Researcher: The target is a DUF4258 domain-containing protein from Methanobacterium: MSEDGDIYEILSFLKDIPENKIVFTGHVKEKIKDREIPYDLIVNSILNETPLAISKQDFSKFKVKYPFKYDKSRYDLVIIILVEPVTKTLKVITTYKENVKKRVREDGS

The starting nanobody, numbered sequentially like the target, is: QVQLQESGGGLVQAGGSLRLSCAVSGISRNFLFMYWYRQAPGKQRELVAIITLSGGTRYADSAKGRFTISRDNTKNTVYLQMDNLKPEDTAVYYCNAWGGSSDYWGQGTQVTVSS

Modelled complex:
């Protein structure tokens, strides 16, 4: 099965999701409340940004990496998304900043 | 315009089999999620099966072990193989595609299972 086909369709799907279909776990709501990750950054990344990377975690769970626009030189924004196919909603189940110096770049790939 | 067209319905005796097809037209990309639903007279529409673009599947309890959802992404087509059919499977079967903001439905195909 081609993972490249999944990536194209995941991108198209994520950018097409209405904002009112994006929901958050209690864990992510706490991060928003504590101002660790702003709400607008999470939602705008999903709806408007091209990801730096996408990987499928299981049936409908995706790890998506975006620029952390408040400090692109130091951080990426990682969002773990569960697409709930029965309720047709997109659930953000965790999010965090990841230091860009930890990226492994595959030269010659 | 995106269109979903079901086919393969009909009259079949209990214990028999049918294979439903749903052809997607009007779009060059495949949908991440495709579905079969059904609606019996006087009942609410109910989920039968889900298939992802990569072939992951989920089934309603009523379908497990008897029905198989599959897809051919090169033809942009989804199938429902229905085996060991029972009179309670009698319903209009609907194909559904979720495109994020858009939720596309076919017109339905009648399946009638006689005793």

Modeller: All structures and binding outcomes here are predictions from modelled complexes, not measurements.

Researcher: How do the binder mutations F33H, Y35H and G100K alter the way it recognises the target?

Modeller: Predicted recognition worsens sharply. In the starting binder's CDR1, F33 rests against target S60, V83 and P85, while Y35 contacts target P85 and K88 and hydrogen-bonds to P85's backbone. G100 in CDR3 only skims the surface. Histidines may be too polar for this largely hydrophobic patch, but the variant has no reliable pose, and no mutation can be singled out.

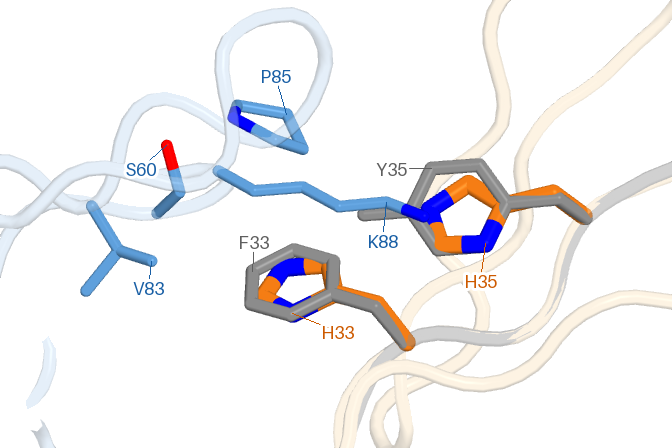
F33H and Y35H overlaid on the earlier pose near target S60, V83, P85 and K88, with old side chains gray, new ones orange and target residues blue. Only one of the repeated predictions is pictured each time, with dashes for its possible hydrogen bonds; some don't hold up in repeat predictions, and the text doesn't count them.

Researcher: F33R, S54N and R58Y: keep or toss, binding-wise?

Modeller: Toss; predicted binding is far worse. In the original CDR2, S54 hydrogen-bonds to target K56 and R58 leans on target F59. The variant cannot be placed with confidence. Putting a charge at binder position 33, beside target V83 and P85, is a plausible cause, though the other mutations may contribute.

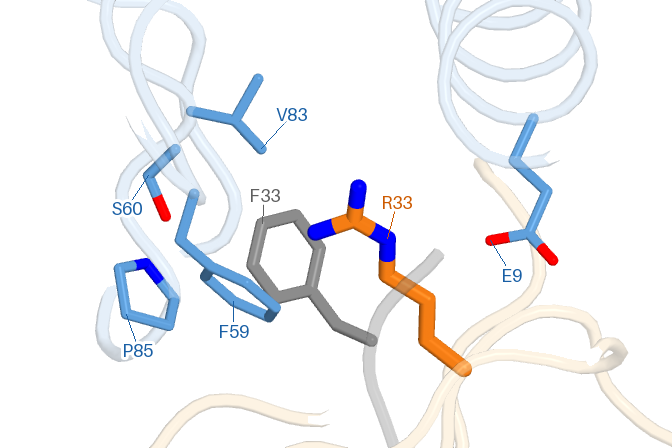
F33R with target E9, F59, S60, V83 and P85.

Researcher: Does the Y35F, S54L and D103E variant hold on to the target more tightly?

Modeller: Seemingly not; its predicted grip stays similar, so the starting design stands. Binder F35 loses the hydrogen bond but still contacts target P85 and K88. L54 trades its hydrogen bond for packing against target D6 and K56, and E103 in CDR3 preserves the salt bridge to target K88. Either each change is mild or their effects offset.

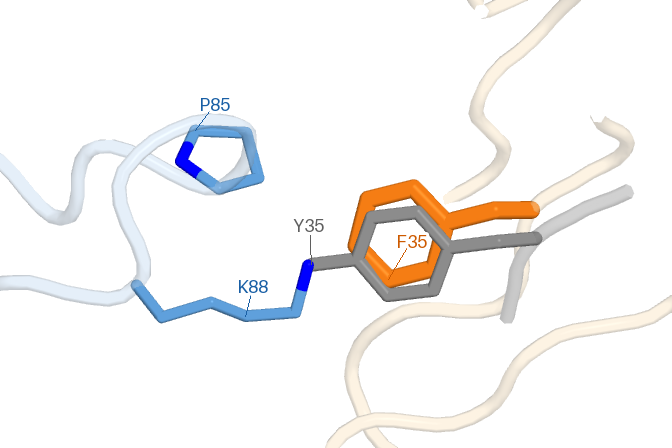
Y35F beside target P85 and K88.

Researcher: What does G55M do to recognition?

Modeller: Predicted recognition is essentially unchanged. Neither glycine nor methionine makes lasting contact from this CDR2 position, so the added side chain apparently has nothing to engage. Glycine stays.

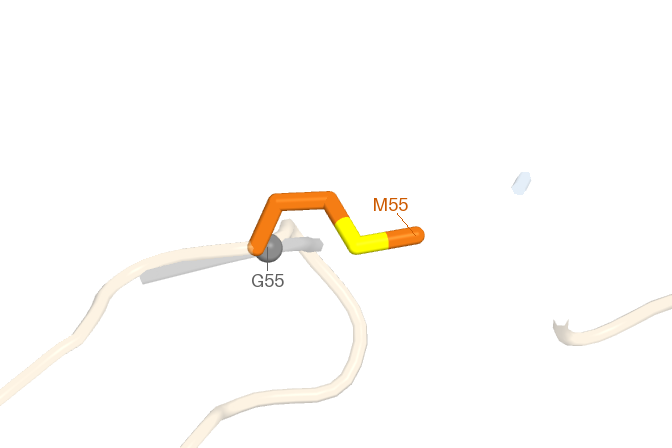
G55M, with no target residue close enough to draw.

Researcher: Keep or toss N30Y?

Modeller: Either; modelled binding is about the same, and asparagine stays. Both side chains merely graze target E9 from CDR1, so the ring adds little interface.

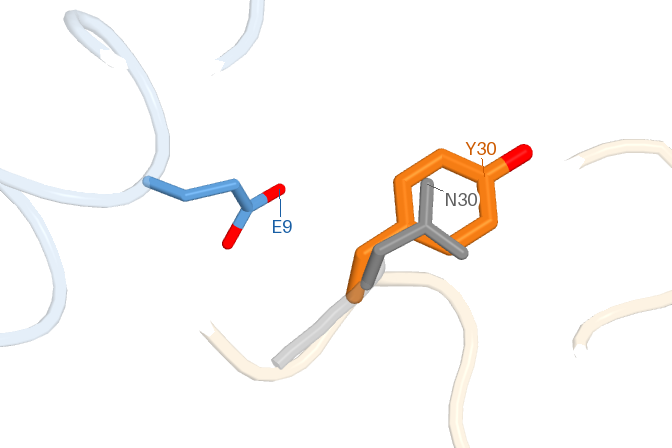
N30Y near target E9.

Researcher: Does the binder hold on more tightly with R58D, W98F and S101G?

Modeller: Seemingly not; its predicted grip loosens greatly. In CDR3, W98 spans target F13, I17, V83, K88 and T89, whereas the smaller phenylalanine reaches only F13 and K88. Binder S101 hydrogen-bonds to target D16 through backbone and side chain, and glycine loses all of that. Binder D58 also lets go of target F59, and L32 of target F13. These losses probably add up, but their shares are unknown.

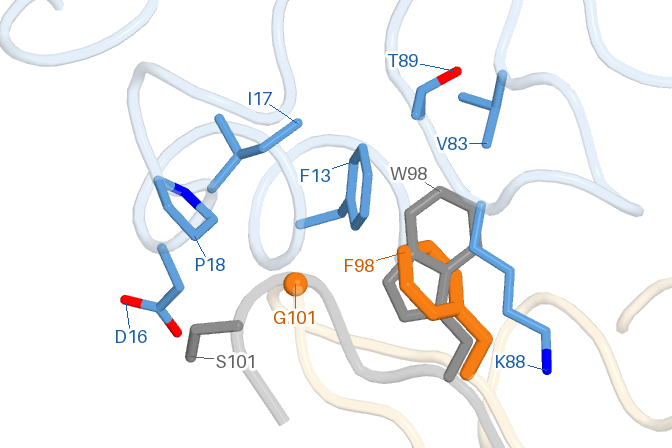
W98F and S101G among target F13, D16, I17, V83, K88 and T89.

Researcher: How does S54Y alter recognition?

Modeller: Predicted recognition improves, making this the best design so far. Serine's hydrogen bond to target K56 gives way to a ring lying against target K56 and F62 and a hydrogen bond to the backbone of target F59. Binder I50 also gains contact with F59. Tyrosine seems to suit this spot by combining a broad surface with a polar tip.

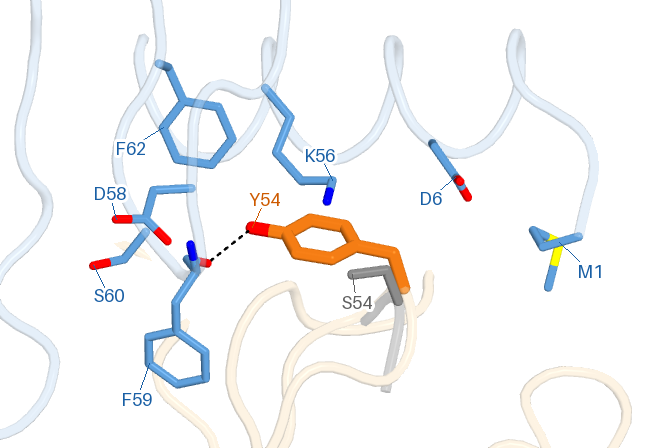
S54Y with target D6, K56, F59 and F62.

Researcher: L32I, I50L and G100D on top of that: keep or toss?

Modeller: Toss; computed binding is much worse. Beforehand, binder L32 sits against target F13 and F62, I50 against target F59 and P85, and G100 close to target D16. No trustworthy pose emerges afterwards. Aspartate might repel D16, or the altered branching might spoil the hydrophobic fit, but both are conjecture.

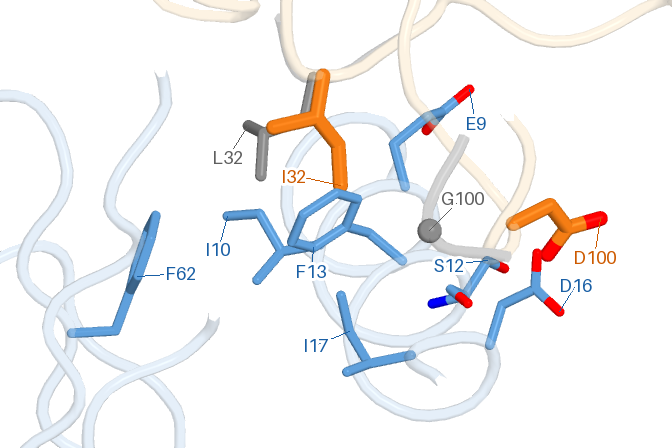
L32I and G100D overlaid on the earlier pose near target F13, D16, I17 and F62.

Researcher: Do T52E, G100R and D103E tighten the hold?

Modeller: Seemingly not; the predicted grip is far looser. Binder E52 retains threonine's contact with target F59, adding a salt bridge to K56 and a hydrogen bond to the S60 backbone. Binder R100 pairs with target D16, and E103 still pairs with target K88. Among shifts elsewhere, however, binder S101 loses its backbone-to-backbone bond with D16, F33 leaves target F13, and I50 leaves target F59. Perhaps the new charge pairs, which must shed water to form, cannot repay that disturbance.

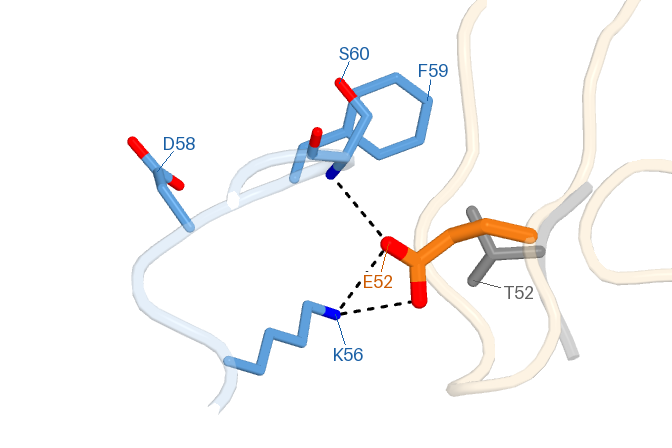
T52E beside target K56, D58, F59 and S60.

Researcher: Does N30H change how the binder recognises the target?

Modeller: Recognition is predicted to stay much the same. Histidine only brushes target E9, as asparagine and tyrosine do, and is not carried forward.

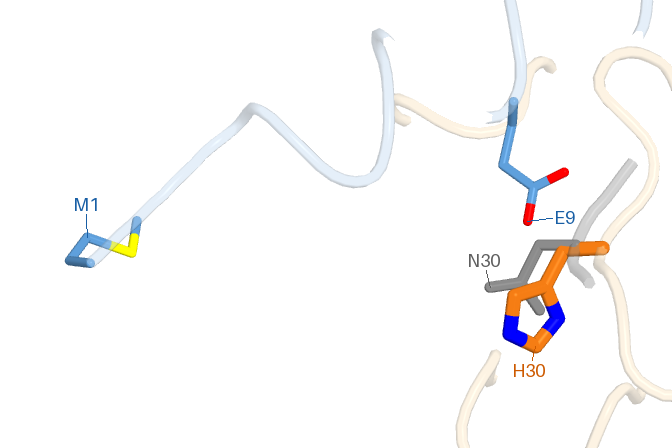
N30H with target M1 and E9.

Researcher: Is Y54R one to keep or toss?

Modeller: Toss; predicted binding worsens. Arginine reaches target M1 and D6, forming a salt bridge with D6, but gives up tyrosine's contacts with target K56, F62 and the F59 backbone. That suggests the ring's fit is worth more than this charge pair.

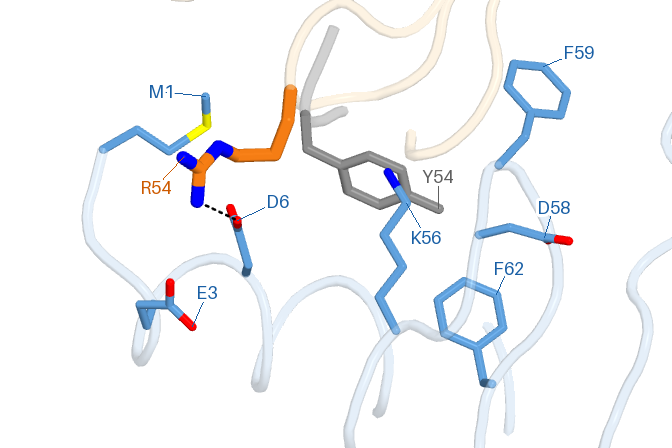
Y54R among target M1, D6, K56, F59 and F62.

Researcher: Does the L53A, N96M and S102T variant hold on more tightly?

Modeller: Seemingly yes; predicted binding improves, and it becomes the best design so far. In CDR2, A53 keeps leucine's contact with target E9 but not D6. In CDR3, M96 gives up a hydrogen bond to target K88, and T102 loses a faint touch on target D16. Binder N30 and L32 gain contact with target E9 and I10 respectively, while binder Y35, I50 and W98 each shed some packing. A smaller residue at 53 may let CDR1 settle against the helix, but the contacts do not clearly explain the gain, and no mutation is isolated.

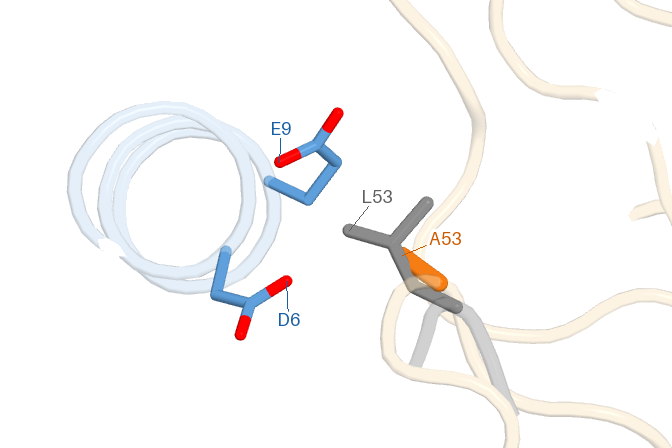
L53A beside target D6 and E9.

Researcher: How does G56K affect recognition?

Modeller: Modelled recognition is about the same, so glycine stays. Lysine turns a glancing CDR2 contact with target F59 into a fuller one, and binder I50 regains F59, without evident benefit.

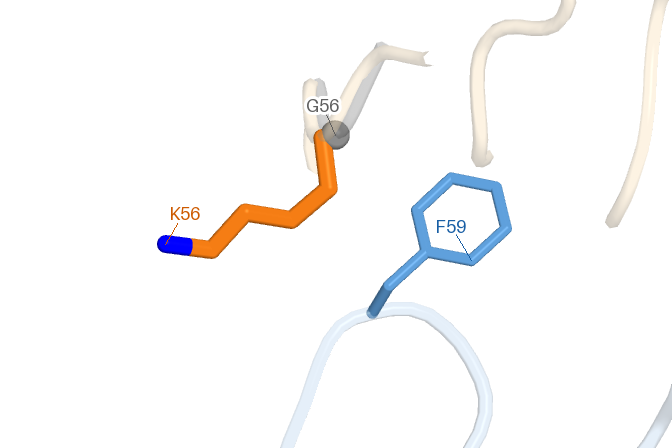
G56K next to target F59.

Researcher: A53L, Y54S and M96N: keep or toss?

Modeller: Toss; binding is predicted to worsen. These reversions restore binder L53's contact with target D6 and the hydrogen bonds from S54 to target K56 and N96 to target K88. Gone are tyrosine's contacts with target D6, F59 and F62, along with binder N30's packing against target E9 and W98's against target P85. Losing tyrosine probably contributes, given the step with S54Y alone.

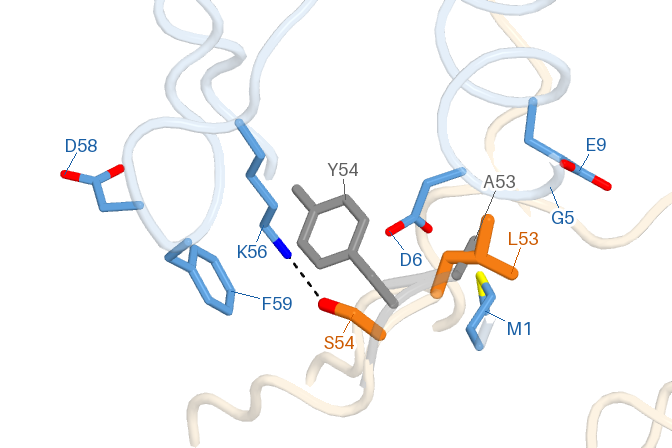
Y54S and A53L with target D6, E9, K56 and F59.

Researcher: Does G56S give a tighter hold?

Modeller: Seemingly not; the computed grip stays similar, and glycine remains. Like lysine, serine lies against target F59 where glycine hardly reaches, suggesting that extra contact from here matters little.

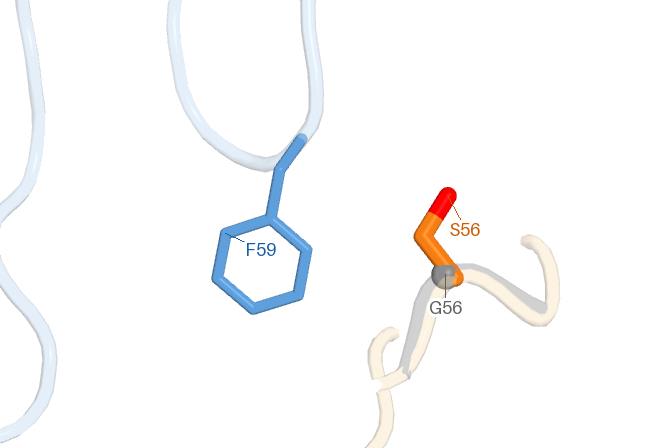
G56S next to target F59.

Researcher: How do W98E, G99R and D103Q alter recognition?

Modeller: Predicted recognition worsens severely, so they are dropped. Binder W98 covers target F13, I17, V83, P85 and K88, G99 skims target F13 and D16, and D103 pairs with K88. The variant has no dependable pose. Replacing the large ring with a charge and neutralising the salt bridge could both hurt, as could arginine's bulk.

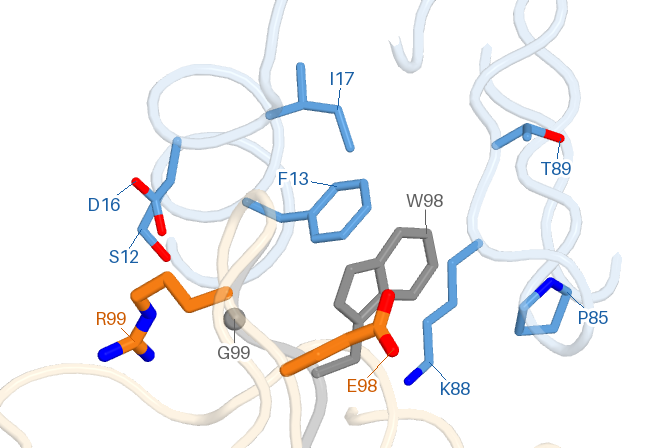
W98E and G99R overlaid on the earlier pose near target F13, D16, I17, P85 and K88.

Researcher: Which design is best overall?

Modeller: The one carrying L53A, S54Y, N96M and S102T. It has a confidently modelled interface and is predicted to bind better than the start: QVQLQESGGGLVQAGGSLRLSCAVSGISRNFLFMYWYRQAPGKQRELVAIITAYGGTRYADSAKGRFTISRDNTKNTVYLQMDNLKPEDTAVYYCMAWGGSTDYWGQGTQVTVSS

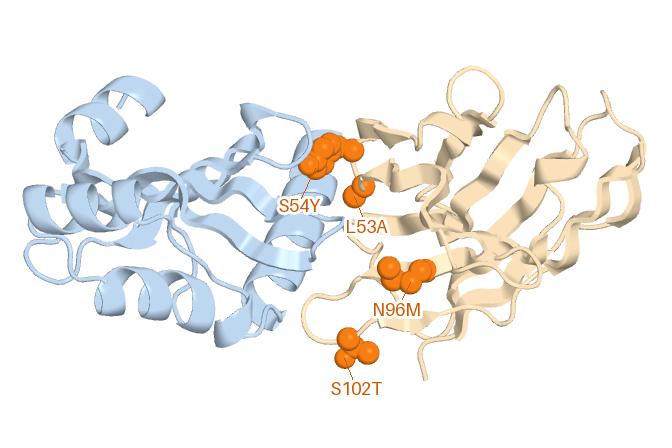
The whole final complex, with the target pale blue, the binder pale orange and side chains that differ from the start as orange spheres.

Researcher: What does this target want from a binder?

Modeller: The predictions favor aromatic residues at binder positions 33 and 98, covering the hydrophobic surface around target F13, V83 and P85, supported by binder L32, Y35 and I50. They favor retaining binder S101 for hydrogen bonds to target D16 and an acidic residue at 103 for target K88. These preferences rest on contacts and combined mutations. The clearest single gain is tyrosine at binder 54, against target K56, F59 and F62, while A53, M96 and T102 are favored only as a group.

The substitutions tried at binder 30, 55 and 56 make little difference. The predictions argue against arginine in place of Y54, and against combinations that put polar or charged residues at 33 or 98, shrink W98 and S101, or add charge at 100. They favor preserving the aromatic packing and CDR3's backbone hydrogen bonds over adding new salt bridges.